Minibinder designs against a Syntrophaceae HPt domain

The target is an HPt domain-containing protein from a Syntrophaceae bacterium.

Target sequence: MGTTREAGITLKQMAENVGLEEDDYLSLLELFITTSTAYVKELQAAIHNGDSKSVFETTHTIRGAAENLCIPEISGIAKELELRARQNILEGAEEAAECLMKELTYLTRIIHQENQYPN

Starting binder: SKKKRKMERLEKLYERLQKIVEDLERRLKKSNDDDDDSALLRRSYNFFFALASKVKKLLKKLQ

Predicted starting complex, target first:
């Protein structure tokens, strides 16, 4: 159920999609990654406990942030989880949360590979 | 000009983030500060507020 990321997307291209310079987008992306990683950990716990309300709220937040930063691989997964959690359907949610974490890890690698000394 | 288009994109982003912040603020006023649901809302508020603040600083640099 996870989305395969297309080869070749760069931090510069991501920043251009939002209309920002790369360094400015980086600061937003770093905050997004840190916060969303913590949210996905909470999401995984909520899924384990069958807590559809927490799954809905957590994925709603991740989706909103990802959409505003033009990260469709993450917002797409979060949107599907959000819609299903609203209907109290958590089947497949653990796999989707793992895909979210995988996407966040990939973004972390992009940042480290392209900006070894961020200011 | 390119600068004007960049400013317009940032202004739209700021407006979208501010609407989210305002919606979260309204929800927080209706919630009980002591429960777990309020804690999630407060963290989401802080997250979007920080994003909006960063965008506002970028707008000031262009102006």

All structures and binding effects here are computer predictions, not measurements.

The first design is D37E/S44I/K61Y, all in the binder's second helix. D37 forms a salt bridge with target K53, S44 hydrogen-bonds to target Y39 and T61, and K61 grazes target D24. For predicted binding, the combination is very harmful. No reliable complex emerges; isoleucine cannot make serine's side-chain hydrogen bonds, but any of the replacements could be responsible.

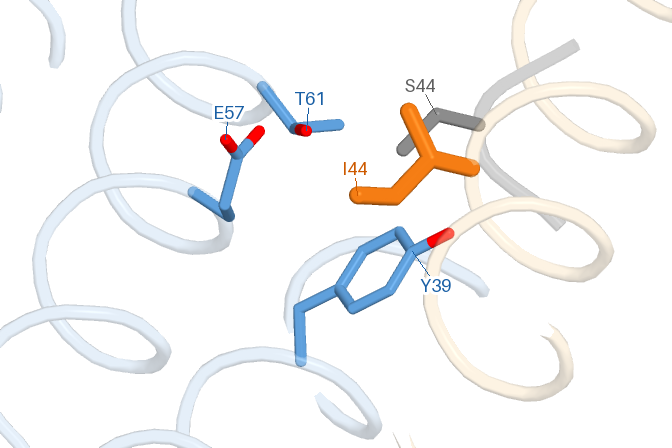
S44I near target Y39, E57 and T61, with the old side chain gray, the new one orange and target residues blue. Each close-up shows one of several predicted models, with close polar atoms joined by dashes; only those that persist from model to model count as bonds in the text.

Next, F47E changes a second-helix ring that lies against target L31, F32, T35, T61 and A65. It ranks far below the starting binder in the predictions. Its placement is uncertain, probably because this largely nonpolar patch offers a carboxylate little compensation for the water it would shed.

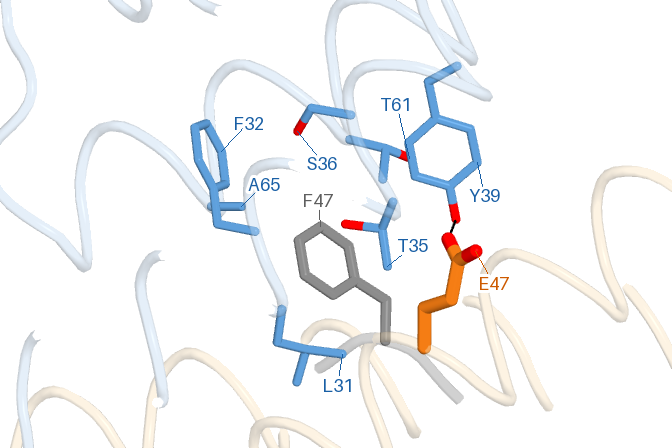
F47E among target L31, F32, T35, Y39, T61 and A65.

In R43N/F48I/K61A, R43 starts out paired with target E42, F48 covers target T61, G64 and A65, and K61 brushes target D24. Predicted affinity is much lower than at the start. No dependable pose is found. Losing a flat ring over the target's small residues may matter, though it is not tested separately.

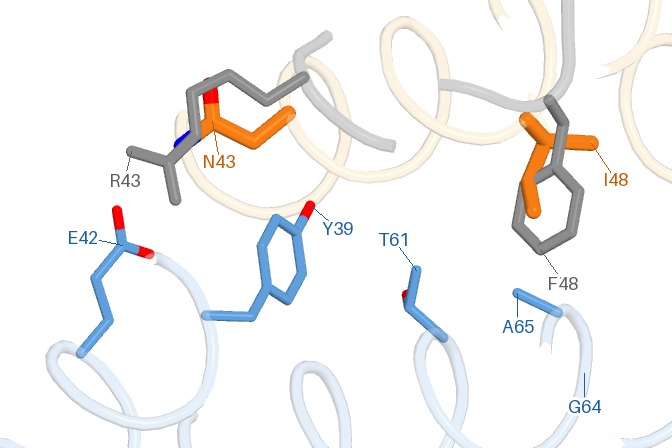
F48I and R43N near target Y39, E42, T61, G64 and A65.

K6H replaces a first-helix lysine that only skims target G19 and E21. The computed outcome is an improvement, and this becomes the working design. H6 rests against target L20, E21 and D24, hydrogen-bonding to the E21 backbone and to D24. A compact polar ring seems to fit this acidic edge better than a flexible lysine, even though binder S44 loses its bond to target Y39 and binder K54 leaves target L31.

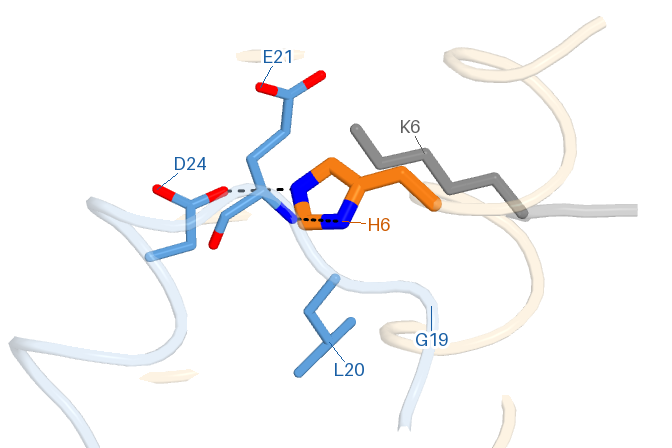
K6H beside target G19, L20, E21 and D24.

L13N changes a first-helix leucine that leans on target N68. The variant is predicted to bind much less tightly than the working design. It has no trustworthy pose, so the contacts do not explain the drop.

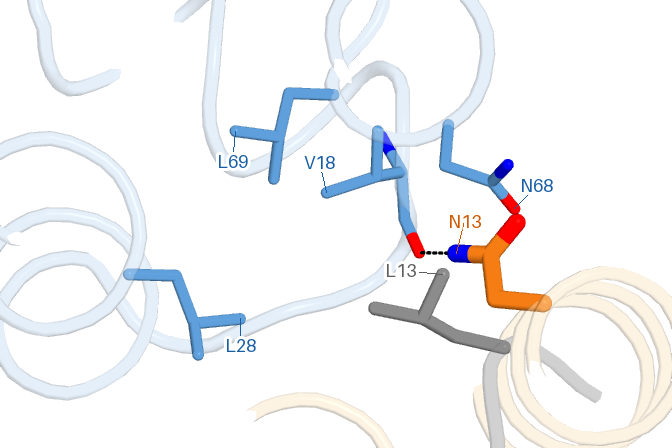
L13N near target V18, L28, N68 and L69.

F47E is now tried on the K6H background, where the ring touches target F32, T35, Y39, T61 and A65. Computed binding is far weaker. The complex is again uncertain, consistent with this patch needing a nonpolar partner.

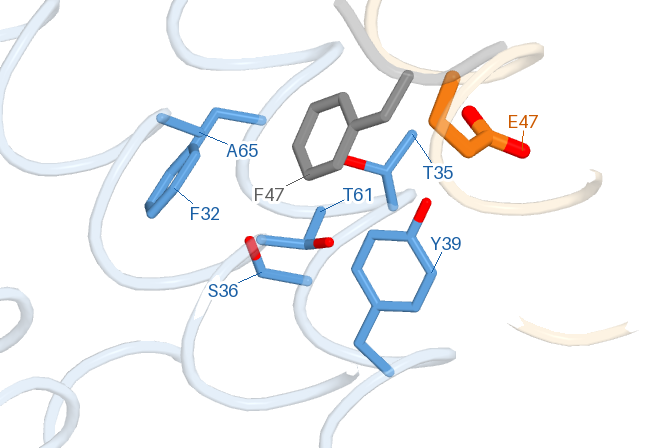
F47E facing target F32, T35, Y39, T61 and A65.

L13H puts histidine in place of the leucine next to target N68. The predicted effect on binding is severely harmful. No clear arrangement results; a polar ring may fit poorly here with the rest of the binder unchanged.

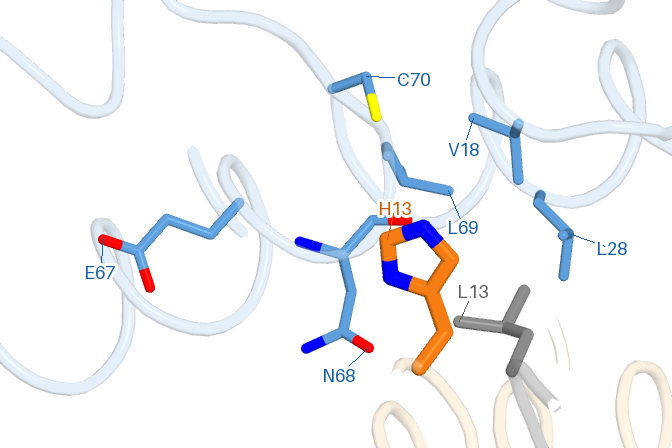
L13H near target V18, L28, N68 and L69.

In K2R/R43M/F47E, K2 has no lasting target contact, R43 lies along target Y39 and pairs with target E42, and F47 fills its nonpolar patch. The prediction places it far behind the working design. Docking is unreliable, and since F47E does this alone, little can be said about its companions.

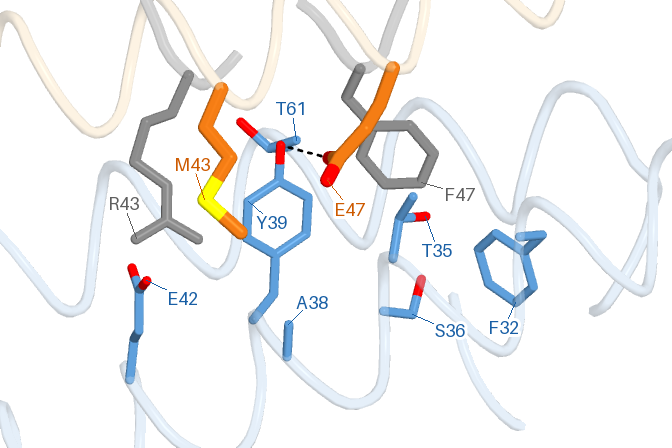
F47E and R43M near target F32, T35, Y39, E42 and T61.

R9D/R43Q/F47E alters the same second-helix pair along with R9, which sits against target G19. Affinity is predicted to be much lower. The binder finds no convincing position, and F47E is again a sufficient explanation.

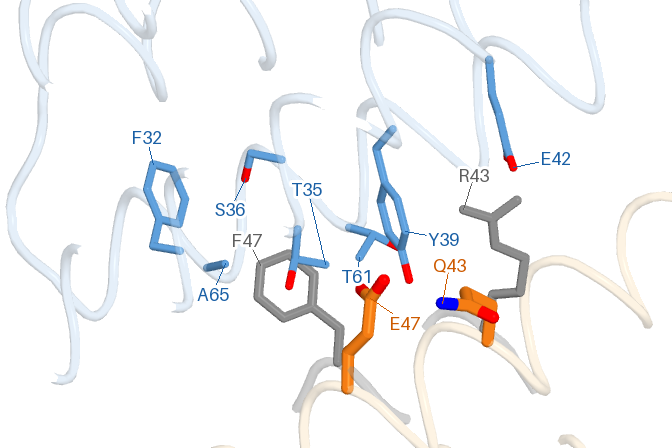
F47E and R43Q, overlaid on the earlier pose, near target F32, T35, Y39, E42 and T61.

L17F/R43M/A50L changes L17, which touches target N68, R43, which meets target Y39 and E42, and A50, which hardly reaches target L31. The modelled result is a gain, and all three replacements enter the working design. F17 stays against N68, M43 keeps its contacts with Y39 and E42 apart from the salt bridge, and L50 now rests on L31. Added nonpolar contact plausibly helps, but no single replacement can take the credit.

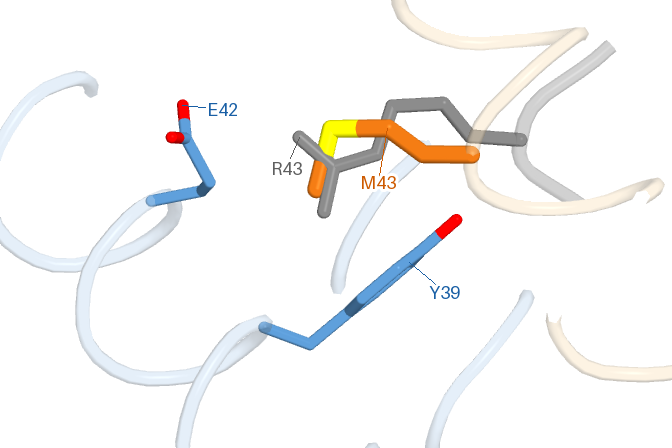
R43M beside target Y39 and E42.

In R9D/L13N/D37P, the original residues contact target G19, N68 and K53, respectively, the last through a salt bridge. The complex is expected to be far less tight than the working design's. Its geometry is unresolved. D9 would bring negative charge near an acidic stretch of the target, and proline cannot keep the salt bridge, but their effects are not separable.

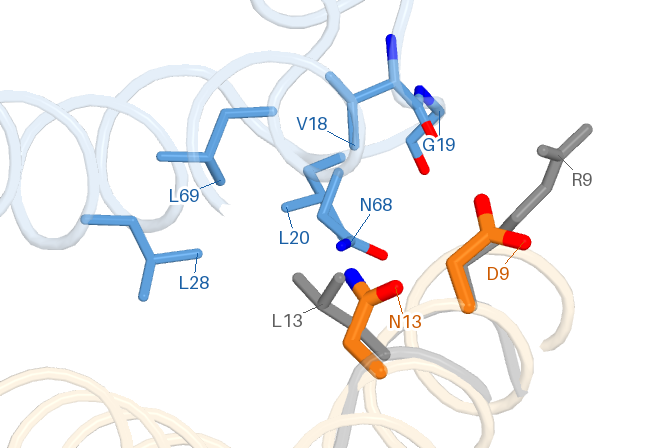
L13N and R9D, overlaid on the earlier pose, near target V18, G19, L20 and N68.

H6K/R27N/F48S replaces H6, bonded to target E21 and D24, R27, paired with target E57, and F48, lying over target T61, G64 and A65. The calculation gives much weaker binding. No credible pose remains, perhaps because a favorable histidine, a charge pair and a broad ring all go at once.

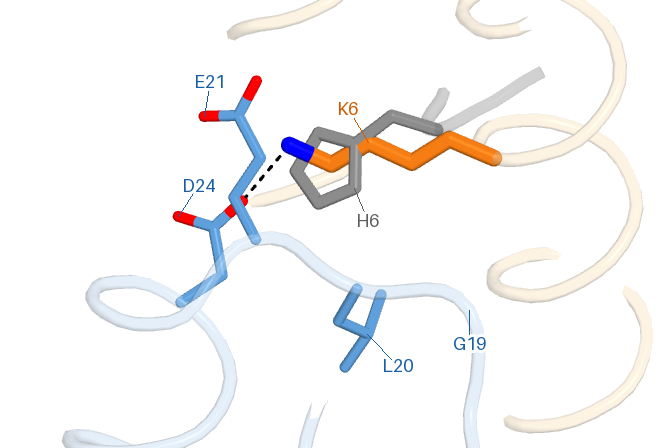
H6K near target G19, L20, E21 and D24.

L13N/F49A/K57S combines a change to the leucine against target N68 with changes at two second-helix positions that have no persistent target contact. For predicted binding this is highly beneficial, and it becomes the working design. N13 hydrogen-bonds to the backbone of target V18 and G19 and touches target L20. Binder R9 gains a salt bridge to target E16, a bond to the G19 backbone and contact with L20. Meanwhile, binder H6 and L10 leave L20, and H6 loses its bond to the target E21 backbone.

Since L13N fares badly in the earlier designs, its fit appears to depend on context. F49A, K57S or both may let the helices settle so that the asparagine reaches the target loop, although the contacts do not establish this.

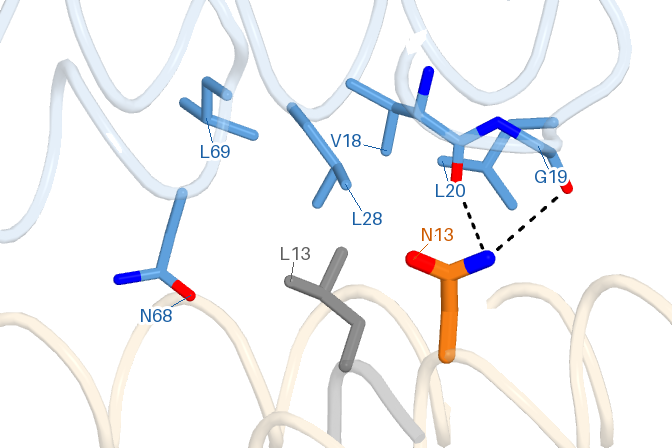
L13N near target V18, G19, L20 and N68.

In H6R/R27K/F47E, H6 touches target E21 and bonds to target D24, R27 by now has no steady partner, and F47 occupies its usual patch. It is predicted to be far worse than the working design. The binder shifts: E47 only grazes target T61 and A65, neither R6 nor K27 holds a contact, and binder R9 loses target E16, G19 and L20. Losing the phenylalanine probably disturbs the seating of both helices.

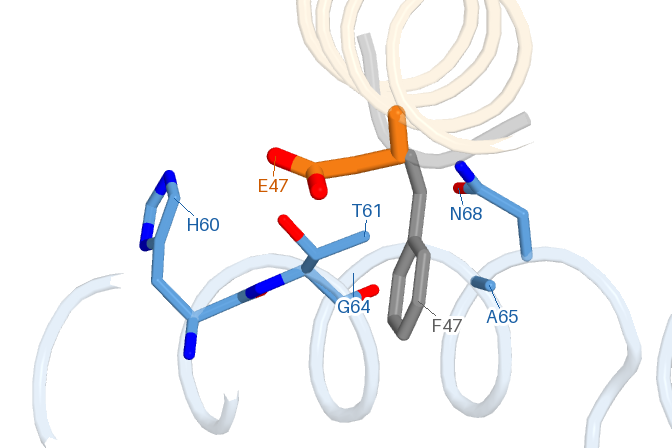
F47E, with the old binder overlaid on the new pose, near target H60, T61, G64, A65 and N68.

K29R/A39P/V55A changes K29, which has no regular target partner, A39, at the fringe of target E57, and V55, which meets target L28. Modelled affinity is much lower. The pose is indeterminate; proline may disrupt the second helix, and alanine offers L28 less surface.

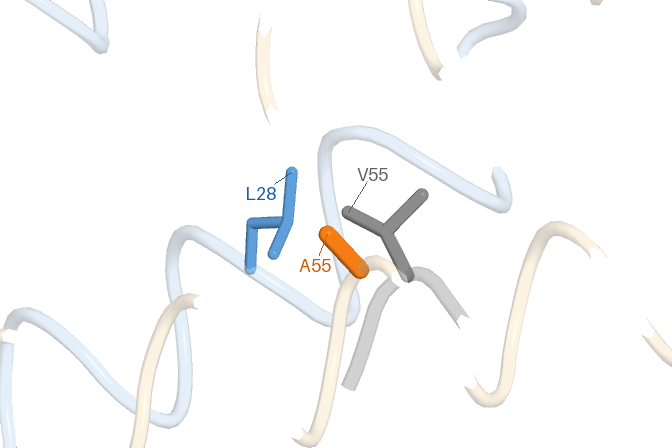
V55A beside target L28.

In R16F/I20V/S44I, R16 hydrogen-bonds to target N68, including its backbone, I20 lightly touches the same residue, and S44 bonds to target T61. The predicted outcome is a large loss. No firm placement is found, possibly because nonpolar side chains cannot replace those hydrogen bonds.

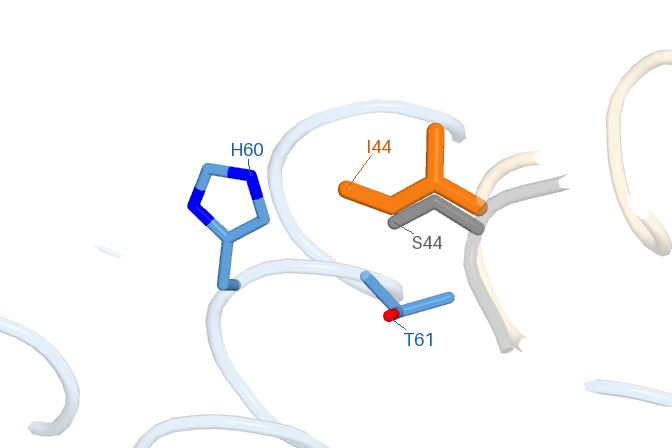
S44I, overlaid on the earlier pose, near target H60 and T61.

H6R/R9D/F47E replaces H6 at target E21 and D24, R9, which bridges to target E16 and E21 and contacts the G19–L20 loop, and F47 in the nonpolar patch. The variant is computed to bind far less tightly. The model cannot place it with confidence. Reversing the charge beside the target's glutamates probably compounds the effect of F47E.

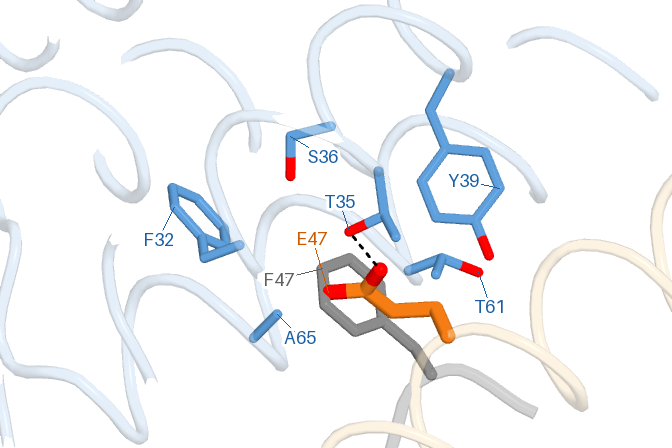
F47E near target F32, T35, Y39, T61 and A65.

N13D/S44Q/F47V changes N13, bonded to the backbone of target V18 and G19, S44, bonded to target T61, and F47, spanning target F32 to A65. Computed binding is much weaker. No well-defined complex forms. Aspartate lacks asparagine's donor group, glutamine may crowd T61 and valine may underfill the patch, but none is tested alone.

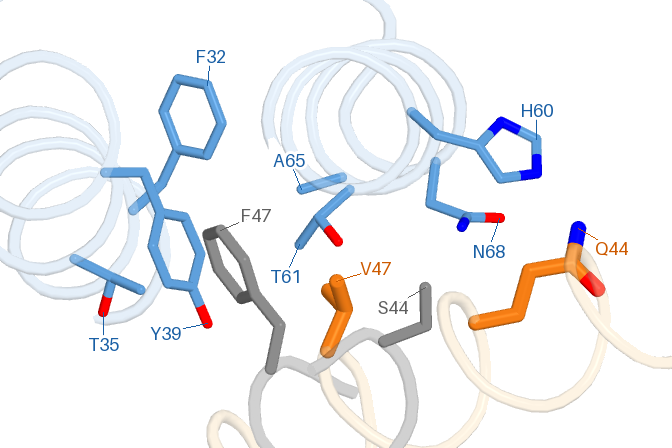
F47V and S44Q near target F32, T35, Y39, T61 and A65.

The best design overall is K6H/L13N/L17F/R43M/F49A/A50L/K57S. It is predicted to bind far better than the starting binder, with a confidently modelled interface.

Final binder: SKKKRHMERLEKNYERFQKIVEDLERRLKKSNDDDDDSALLRMSYNFFALLASKVKSLLKKLQ

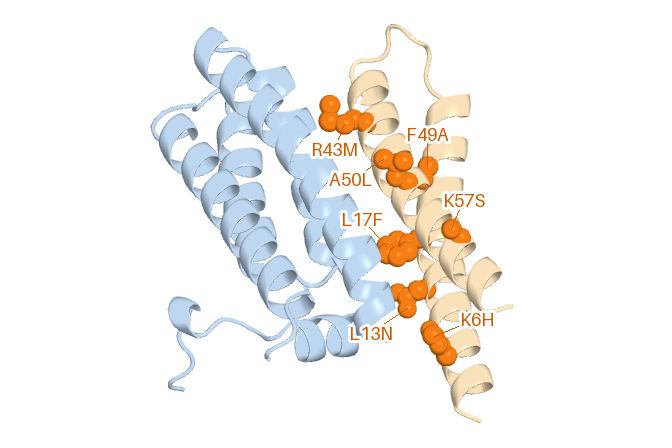
The final complex, with the target pale blue, the binder pale orange and side chains that differ from the start as orange spheres.

The predictions favor a large nonpolar ring at binder position 47, against target F32, T35, Y39, T61 and A65. Around it, the final binder uses F48 over target G64, A65 and N68, L40 and M43 on neighboring helical surface, and L50 and V55 at target L31 and L28. A small hydroxyl side chain at 44 bonds to target T61. Support for these surrounding positions is less direct, as none is changed alone.

On the first helix, the predictions favor polar partners: H6 for target D24, a positive R9 for target E16 and E21, R16 for target N68, and N13 for the target V18–G19 backbone, the last only in the background carrying A49 and S57. They argue most clearly against glutamate at 47, and against polar replacements at 13 made in isolation. More tentatively, they disfavor negative charge at 9, larger residues at 44, smaller ones at 48 and proline in the second helix.